User: I have an antibody Fv designed against a sequence from a betaproteobacterial valyl-tRNA synthetase. How does it sit?

Target: MTRRAAIILGALLPSLALAHGHPGTIDPASPDAWQYRLCGEMATVAIQALHDRDRGRPMKAYPDNGGPAAAIANAIARRVFEEPQISSPKKAETFGRGYCMERLQKQD

Starting design: VH: EVQLAESGGGLVQPGGSLRLSCAASGFKLRYFNMHWVRQVTGNGLEWVSTIDYEGDISYSDSVKGRFTVSRENAKNALFLQINGLRAGDTAVYYCARLSDVPLPGTHLWGRGTLVTVSS VL: DIQMTQSPSSLSASLGDRVTITCRASQTVGYNLNWYQQKPGKAPKLLIYGASRLHIGVPSRFSGSGSGTDFTLTISSLQPEDFATYYCQQNEDLSYYTFGQGTRLEIK

Modelled complex:
């Protein structure tokens, strides 16, 4: 099981808590806990895209499953391939999380 | 709307202390890297500190050991405790979300709060 | 620390002029170079990110170029609202932000 596949496909809940750099202080019952978990997965998508770009591998496609996660993941991967300022895992993480938060919070 | 509002600046004697506050509205600051940047009147911008979304903090060398950043997520607020103040610390202090994300609303500055250290 | 040096420190120009401002980093920052505009009494405003990407709402007469250590901000046809101070800023290392000393652009 790859980290990106587990996180996107079925790991919206506990696997975010296993990702590097996530604080353990988020109340799982809080109304925004799901956003934090999803956008942690999107940070991992960005990191994977960075590694693929830097190794000359093709951009991964995330299959549409009817929810917003795949659209966000595909957009993040595309942006990482297009944005050379995304130059390190920390920058990719910050981009992926930030992009995800913006997409989820200000749709209307 | 998305806003940052600083407060807590004022006049202080050398060696004194102040606590600056930054209130965020329209977004949850805990999901973003947040920054303090200062500007001496008539001079350039100087980065002061960053707290990332994980709570890791970095400081410029000029303030390390004297300034402390903290975040209070329940209040959606960022704080800067400034101790051991010197004349060189006189500046307008900005709270900022400095974006590495090229989306609308990800780059944001407050209006600033003035700290004056009288000699 | 990464030092950012702008040139010139000040510049006088007429409406309609083409203006260039340069920024040099003491070590490579890749494409992680932002340009800000600041008017008196106001907070800085982002113009360019990622060395060459125009921030939303910024007029197309502004452009940025360069990578590594040498960067240029260009205003292709100077307008009255462009008289301000301009700063470059590197964010290659997210724990070490530094700004250039600024370039004041004044009306001739």
């Amino acid at each position: 099981m790859t980290r990106r596949a587990a996180i996107i496909l079925g790991a919206l809940l506990p696997s975010l808590a296993l990702a590097h750099g996530h604080p353990g202080t988020i109340d799982p019952a809080s109304p925004d806990a799901w956003q934090y978990r999803l956008c942690g997965e999107m940070a991992t998508v960005a990191i994977q895209a960075l590694h693929d770009r830097d190794r000359g591998r093709p951009m991964k496609a995330y299959p549409d499953n009817g929810g917003p996660a795949a659209a966000i993941a595909n957009a993040i991967a595309r942006r990482v391939f297009e944005e050379p300022q995304i130059s390190s895992p920390k920058k990719a993480e910050t981009f992926g999380r930030g992009y995800c938060m913006e997409r989820l919070q200000k749709q209307d | 709307e998305v806003q940052l509002a600083e407060s807590g600046g004022g006049l202080v004697q050398p060696g004194g202390s102040l606590r600056l506050s930054c209130a965020a509205s329209g977004f949850k600051l805990r999901y973003f890297n947040m920054h303090w940047v200062r500007q001496v009147t008539g001079n350039g911008l100087e980065w002061v500190s960053t707290i990332d979304y994980e709570g890791d903090i970095s400081y410029s060398d000029s303030v390390k050991g004297r300034f402390t950043v903290s975040r209070e997520n329940a209040k959606n607020a960022l704080f800067l405790q400034i101790n051991g103040l010197r004349a060189g610390d006189t500046a307008v202090y900005y709270c900022a979300r400095l974006s590495d994300v090229p989306l609308p609303g990800t780059h944001l500055w407050g209006r600033g709060t003035l700290v004056t250290v009288s000699s | 620390d990464i030092q950012m040096t702008q040139s010139p420190s000040s510049l006088s120009a007429s409406l309609g002029d083409r203006v260039t401002i340069t920024c040099r980093a003491s070590q490579t920052v890749g494409y992680n170079l932002n340009w800000y505009q600041q008017k008196p009494g106001k907070a800085p405003k982002l113009l360019i990110y990622g060395a060459s990407r125009l921030h939303i709402g910024v007029p197309s007469r502004f452009s940025g170029s360069g990578s590594g250590t040498d960067f240029t901000l260009t205003i292709s046809s100077l307008q009255p609202e462009d008289f301000a101070t301009y700063y470059c800023q590197q964010n290659e290392d997210l724990s070490y932000y530094t700004f250039g000393q600024g370039t004041r652009l004044e009306i001739k």

Advisor: It lies across target helices and adjoining loops. Numbering sequentially along each chain, heavy-chain Tyr31, Phe32, Val101 and Leu103 cover a patch including target Tyr36, Phe95, Tyr99 and Met101. Heavy-chain acids pair with target Lys90 and Lys91, while heavy-chain Arg30 and Arg97 pair with target Asp32 and Glu102. The light chain holds the target stretch from Glu82 to Lys91. All structures and outcomes here are computed, not measured.

User: Characterise the effect of light-chain Asn32Glu and Glu92Tyr on binding.

Advisor: Very unfavourable: predicted binding suffers greatly. Asn32 hydrogen-bonds to target Ser87, Lys91 and the Gln85 backbone, and Glu92 also bonds to Ser87. The variant has no reliable pose, so disruption of this network is only an inference. The starting design remains the reference, the best so far, on which the next step builds.

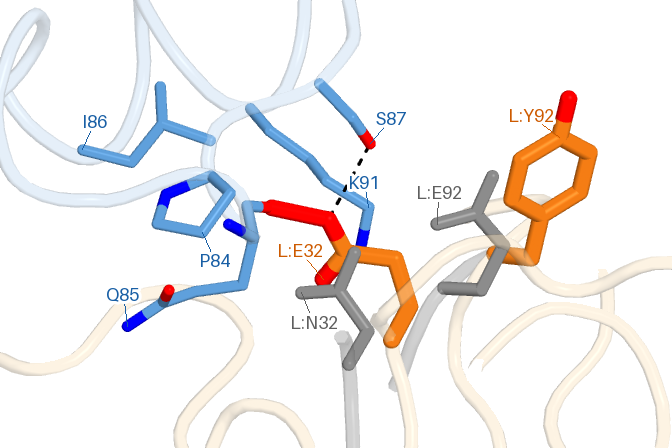
Light-chain Asn32Glu and Glu92Tyr near target Gln85, Ser87 and Lys91, with old side chains gray, new ones orange and target residues blue. Here and below, any dashes link polar atoms that lie close in one sampled model; the text follows the consensus of the predictions, so the two can differ.

User: Would heavy-chain Glu54Asp and Leu103Tyr make the binder better?

Advisor: Probably not; predicted binding looks unchanged, and the reference stays. The shorter Asp54 gives up a salt bridge to target Lys90 and a hydrogen bond to the His22 backbone. Tyr103 keeps leucine's contacts with target Tyr99 and Glu102 and adds Phe95. Heavy-chain Val101 gains packing, while neighbouring Asp100 trades its salt bridge to target Lys91 for a backbone hydrogen bond. Gains and losses may cancel.

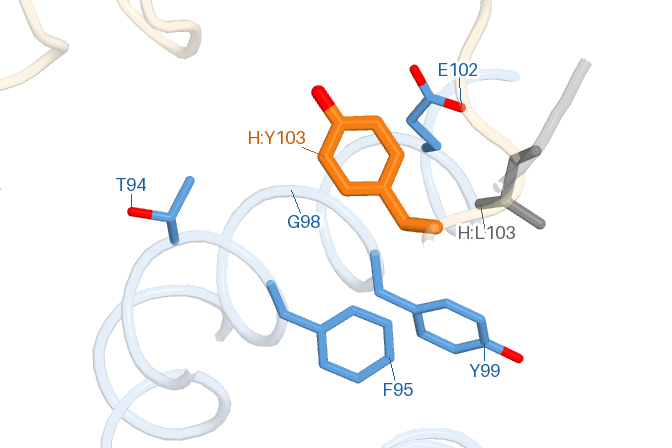
Heavy-chain Leu103Tyr near target Phe95, Tyr99 and Glu102, with the old binder laid onto the new pose.

User: Would heavy-chain Phe32Tyr with light-chain Gly50His bind better or worse than the reference?

Advisor: Far worse, by prediction, so neither is kept. Phe32 rests against target Gly98 and Met101, and Gly50 grazes target Gln85. Either site may lack room for added atoms, but the variant cannot be placed confidently enough to tell.

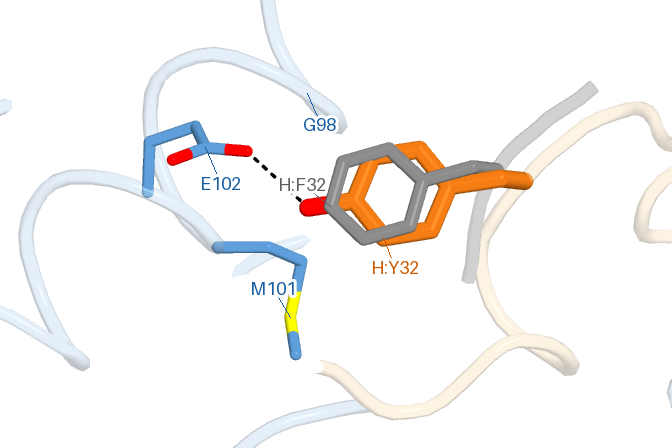
Heavy-chain Phe32Tyr near target Gly98, Met101 and Glu102.

User: Does heavy-chain Val101Ile with light-chain Asn32Lys and Gly50Phe strengthen binding?

Advisor: No, modelled binding gets much weaker, and the reference stands. Val101 originally sits against target Phe95, and the new contacts are uncertain. Lys32 might repel target Lys91, which asparagine hydrogen-bonds to, or the bulkier Ile101 and Phe50 might crowd the interface.

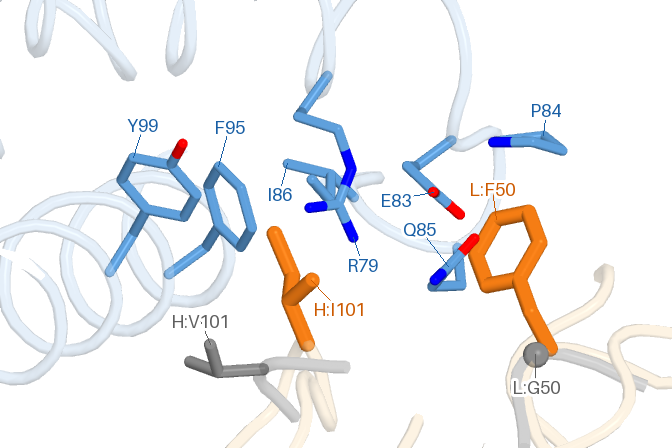
Heavy-chain Val101Ile and light-chain Gly50Phe, laid onto the earlier pose near target Glu83, Gln85 and Phe95.

User: Does the binder bind better with heavy-chain Asp100Glu and Leu103Asp?

Advisor: Yes, it is predicted to bind better, and this becomes the reference. The longer Glu100 keeps the salt bridge to target Lys91, packs against that lysine and adds a backbone hydrogen bond to target Gln85. Asp103 exchanges packing on target Tyr99 and Glu102 for a salt bridge to target Arg79. That charge pairing may suit the loop better, though the step does not separate the substitutions.

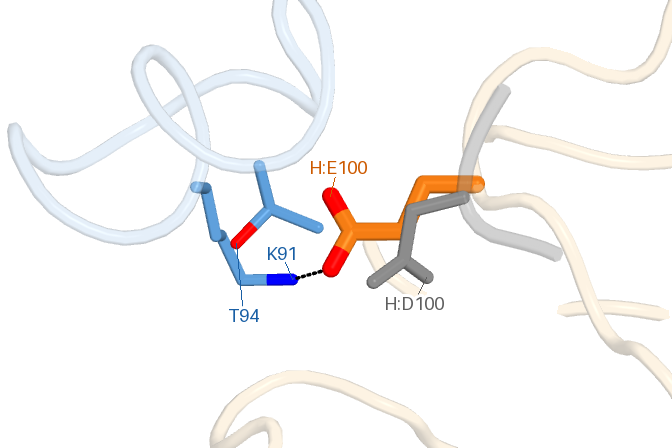
Heavy-chain Asp100Glu near target Lys91 and Thr94.

User: Is binding lost with heavy-chain Glu54Asp plus light-chain Arg53Lys and Glu92Leu?

Advisor: No, predicted binding improves, and all three join the reference. This time Asp54 keeps the salt bridge to target Lys90 while escaping glutamate's closeness to target Glu93, plausibly easing repulsion. Lys53, like arginine, pairs with target Glu83 and bonds to the Glu82 backbone. Position 92 only skims the target before and after. Elsewhere, heavy-chain Arg30 gains packing on target Tyr36, and light-chain Asn32 loses its bond to the target Gln85 backbone. No single substitution can be credited.

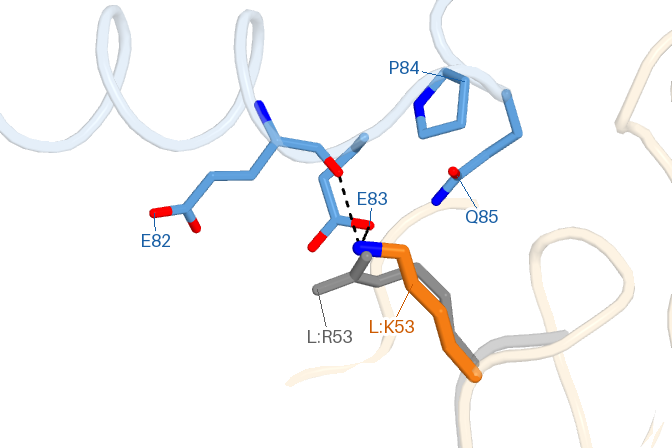
Light-chain Arg53Lys near target Glu82 and Glu83.

User: What effect do heavy-chain Tyr31Gln and Arg97Ile have?

Advisor: A very unfavourable one: computed binding suffers badly, so both are dropped. Tyr31 hydrogen-bonds to target Asp32 and lies against Tyr36, Met101 and Gln105, whereas glutamine retains only Met101. Ile97 cannot replace arginine's salt bridge to target Glu102, and heavy-chain Asp103 now sits near that like charge. Lost aromatic packing and lost charge pairing probably both matter.

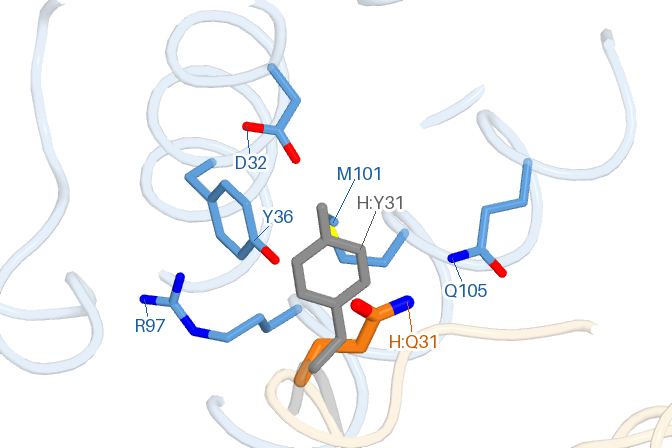
Heavy-chain Tyr31Gln near target Asp32, Tyr36 and Met101.

User: Would heavy-chain Arg30Asn and Asp103Leu with light-chain Asn32Asp improve the binder?

Advisor: Probably not; it looks far worse in the predictions, and the reference holds. Asn30 loses arginine's grip on target Asp32 and Tyr36. Leu103 swaps the target Arg79 salt bridge for packing on Phe95, Gly98 and Tyr99. Light-chain Asp32 forms a salt bridge to target Lys91 but gives up Gln85 and Ser87. The new contacts apparently fail to repay the losses.

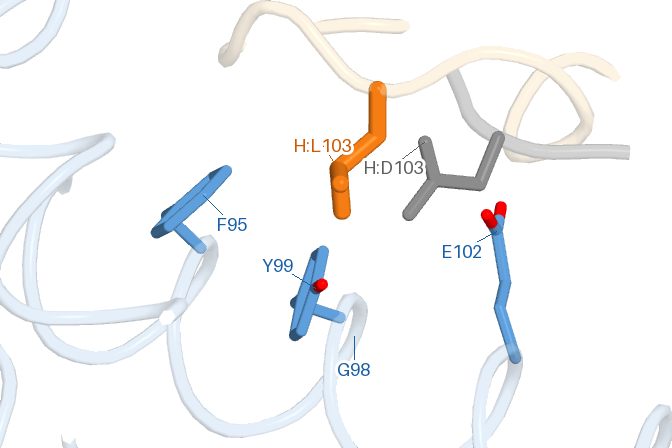
Heavy-chain Asp103Leu near target Phe95, Gly98 and Tyr99, with the old binder laid onto the new pose.

User: Would heavy-chain Asn33Asp and Glu100Asp with light-chain Lys53Arg bind better or worse?

Advisor: Worse than the reference, as modelled, so none is kept. Position 33 still only brushes target Thr94, Asp100 replaces packing on target Lys91 with a salt bridge, and Arg53 repeats lysine's contacts. Heavy-chain Arg30 loses its hydrogen bond to target Tyr36, but the contacts do not clearly explain the decline.

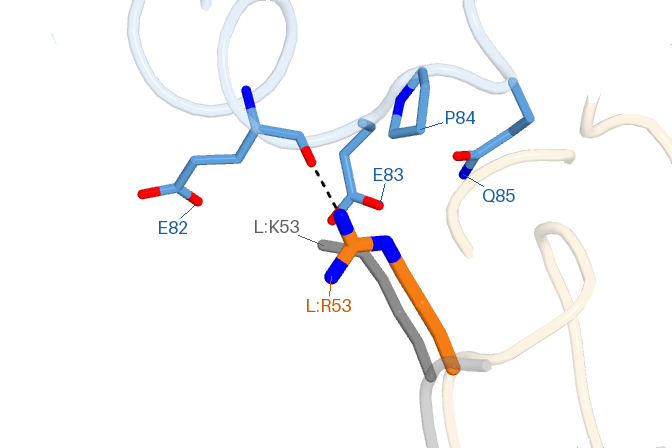
Light-chain Lys53Arg near target Glu82, Glu83 and Gln85.

User: Do heavy-chain Asn33Phe and Asp103Gly strengthen binding?

Advisor: No, binding is expected to weaken, and the reference is unchanged. Phe33 packs against target Thr94, which asparagine hardly reaches, but Gly103 forfeits the salt bridge to target Arg79 and may loosen the loop. Heavy-chain Lys28 and Arg30 also let go of target Gln105 and Tyr36, respectively.

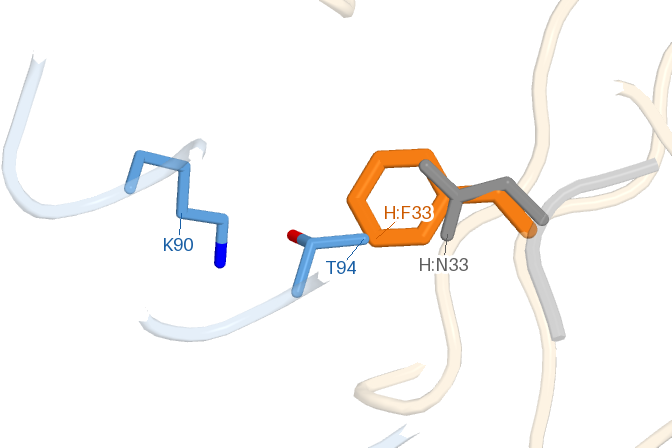
Heavy-chain Asn33Phe near target Lys90 and Thr94.

User: Does it bind better with heavy-chain Asp103Leu and light-chain Lys53Arg?

Advisor: No, predicted binding is worse, so neither reversion is kept. Leu103 returns to target Tyr99 and Glu102 at the expense of the Arg79 salt bridge, and heavy-chain Arg30 again leaves target Tyr36. Since Arg53 matches lysine's contacts, position 103 is the likelier cause, though it is not isolated.

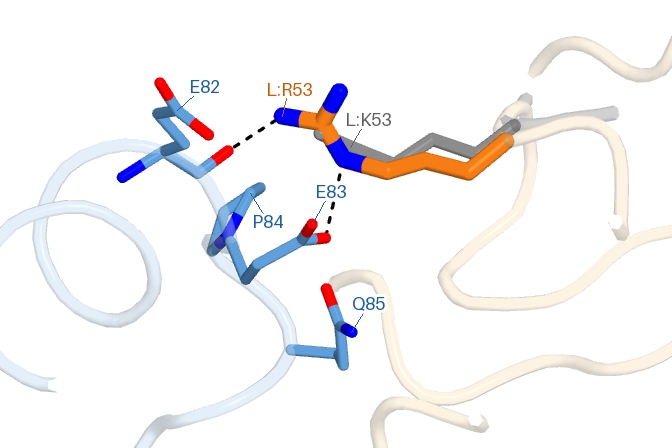
Light-chain Lys53Arg beside target Glu82, Glu83 and Pro84.

User: Is binding lost with heavy-chain Tyr31Met plus light-chain Gly50Leu and Asn91Tyr?

Advisor: Yes, computed binding declines sharply, and the reference stays. No dependable pose emerges. Methionine lacks the hydroxyl and ring that Tyr31 offers target Asp32 and Tyr36. Leu50 adds bulk near target Gln85, as does Tyr91 where the binder's backbone bonds to target Lys91. Any of these could contribute.

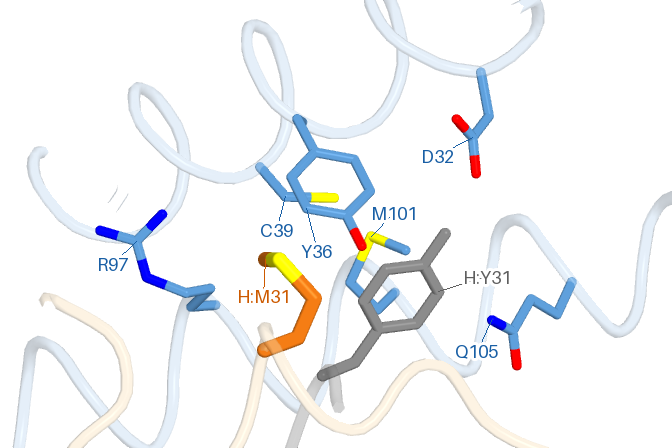
Heavy-chain Tyr31Met near target Asp32, Tyr36, Met101 and Gln105.

User: Characterise the effect of light-chain Gly50Gln and Leu94Trp.

Advisor: Strongly unfavourable for predicted binding, so both are discarded. Leu94 nestles against target Lys90, Lys91 and Thr94, while Gly50 scarcely meets the target. The variant's placement is uncertain. Every step replacing Gly50 so far fares very poorly, suggesting a need for glycine's size or flexibility, although other substitutions always accompany it.

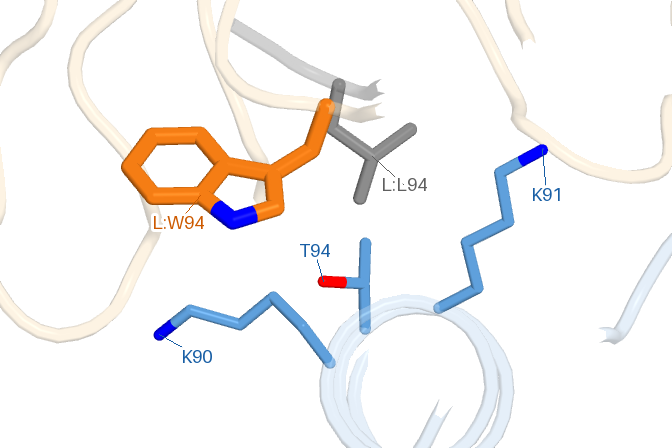
Light-chain Leu94Trp near target Lys90, Lys91 and Thr94.

User: Would heavy-chain Arg30Gln and light-chain Lys53Asp make the binder better?

Advisor: Probably not; the prediction is far worse, and the reference stands. Gln30 loses arginine's contacts with target Asp32 and Tyr36. Asp53 puts a negative charge beside target Glu83, where lysine makes a salt bridge. Both acidic sites appear to want a positive partner.

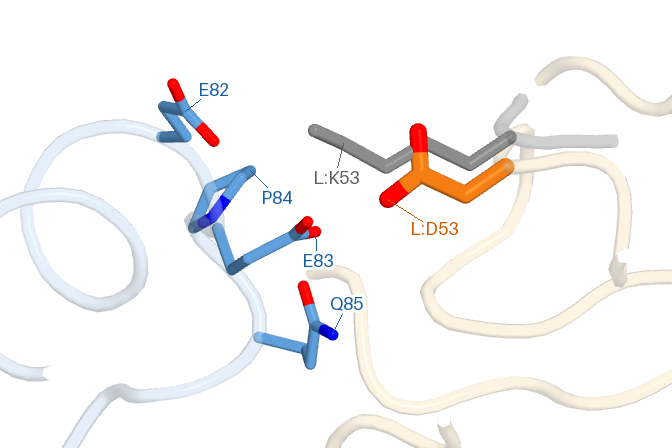
Light-chain Lys53Asp near target Glu82 and Glu83.

User: Would heavy-chain Tyr53Trp with light-chain Tyr31Ile and Asn91Leu bind better or worse?

Advisor: Worse, by prediction, so none carries forward. Trp53 still lies against target Arg97 but loses tyrosine's hydrogen bond to Glu93 and packing on Thr94. Ile31 preserves contact with target Pro84 and Gln85, and Leu91 keeps the backbone bond to target Lys91. That points tentatively to Trp53, though heavy-chain Arg30 and light-chain Asn32 also lose contacts.

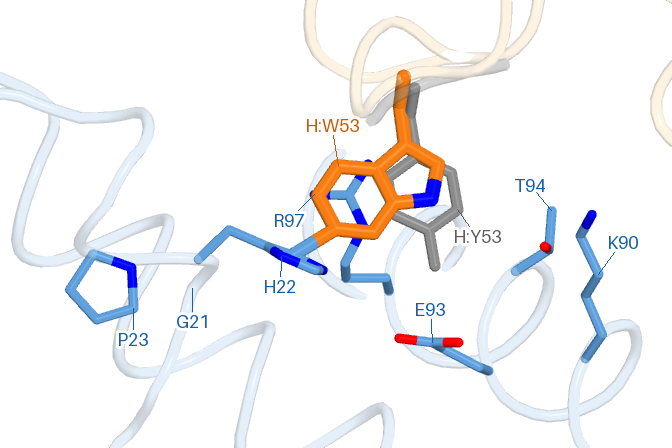
Heavy-chain Tyr53Trp near target Glu93, Thr94 and Arg97.

User: Do heavy-chain Phe27Tyr and light-chain Leu94Trp strengthen binding?

Advisor: No, modelled binding stays about the same, and the reference is retained. Position 27 loses a marginal contact with target Gln105, and Trp94 keeps only target Lys90 among leucine's partners. Light-chain Leu92 gains a backbone bond to target Lys91, while heavy-chain Arg30 loses its salt bridge. Tryptophan seems tolerable here, which makes light-chain Gly50Gln the likelier culprit in their earlier pairing.

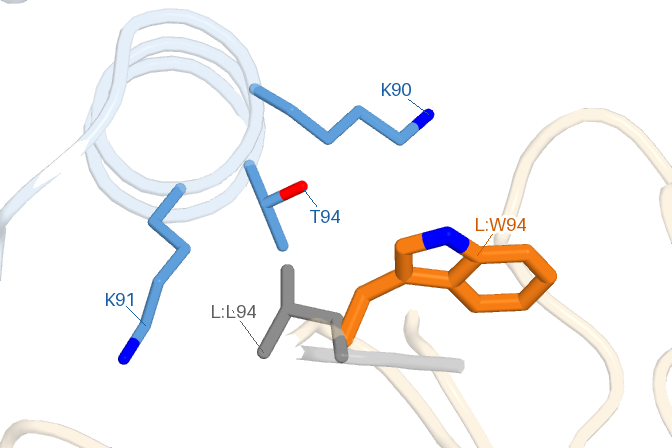
Light-chain Leu94Trp beside target Lys90, Lys91 and Thr94.

User: Does it bind better with light-chain Asn32Arg and Tyr49Ser?

Advisor: No, it is predicted to bind far worse, and neither is kept. The variant has no trustworthy pose. Arginine may disrupt asparagine's hydrogen bonds to target Ser87 and Lys91 and repel that lysine. Framework Tyr49 only grazes target Glu83 and Gln85, but could support nearby loops.

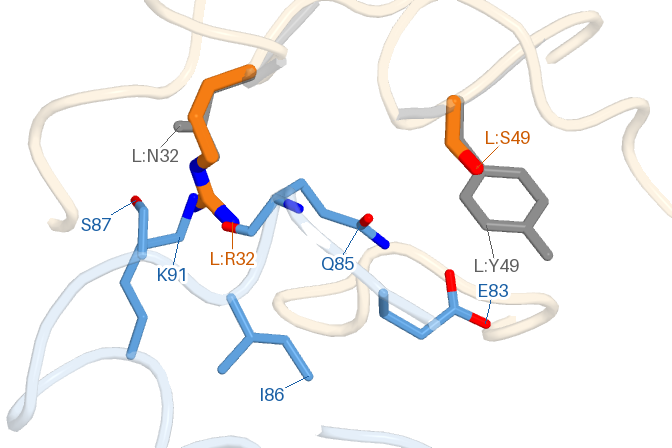
Light-chain Asn32Arg and Tyr49Ser, laid onto the earlier pose near target Glu83, Gln85, Ser87 and Lys91.

User: Which design is best overall?

Advisor: The one carrying heavy-chain Glu54Asp, Asp100Glu and Leu103Asp with light-chain Arg53Lys and Glu92Leu. It is predicted to bind far better than the start, with a confidently modelled interface.

Final design: VH: EVQLAESGGGLVQPGGSLRLSCAASGFKLRYFNMHWVRQVTGNGLEWVSTIDYDGDISYSDSVKGRFTVSRENAKNALFLQINGLRAGDTAVYYCARLSEVPDPGTHLWGRGTLVTVSS VL: DIQMTQSPSSLSASLGDRVTITCRASQTVGYNLNWYQQKPGKAPKLLIYGASKLHIGVPSRFSGSGSGTDFTLTISSLQPEDFATYYCQQNLDLSYYTFGQGTRLEIK

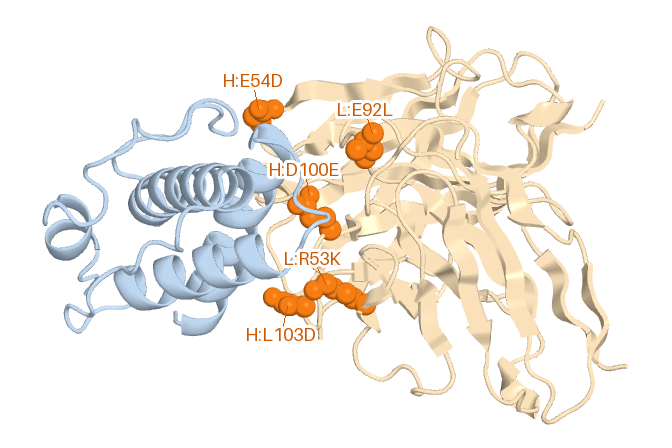
The final complex, with the target pale blue, the binder pale orange and side chains that differ from the start as orange spheres.

User: What does this target want from a binder?

Advisor: The predictions favour matched charges around aromatic packing, though substitutions come in groups, so individual preferences are inferred.

On the heavy chain, they favour Asp52 and Asp54 at target Lys90, Glu100 at target Lys91 and Asp103 at target Arg79, with Arg30 and Arg97 facing target Asp32 and Glu102. Tyr31, Phe32 and Val101 cover the target's Tyr36, Met101 and Phe95, and Tyr53 offers a hydrogen bond to target Glu93.

On the light chain, they favour a positive residue at 53, probably lysine, for target Glu83, and neutral Asn32 for target Ser87 and Lys91. Tyr31 and Leu94 supply packing, and position 50 is best left as glycine.

They argue against charging light-chain 32, enlarging light-chain 50, placing an acid beside target Glu83, or removing the heavy chain's interface tyrosines and arginines.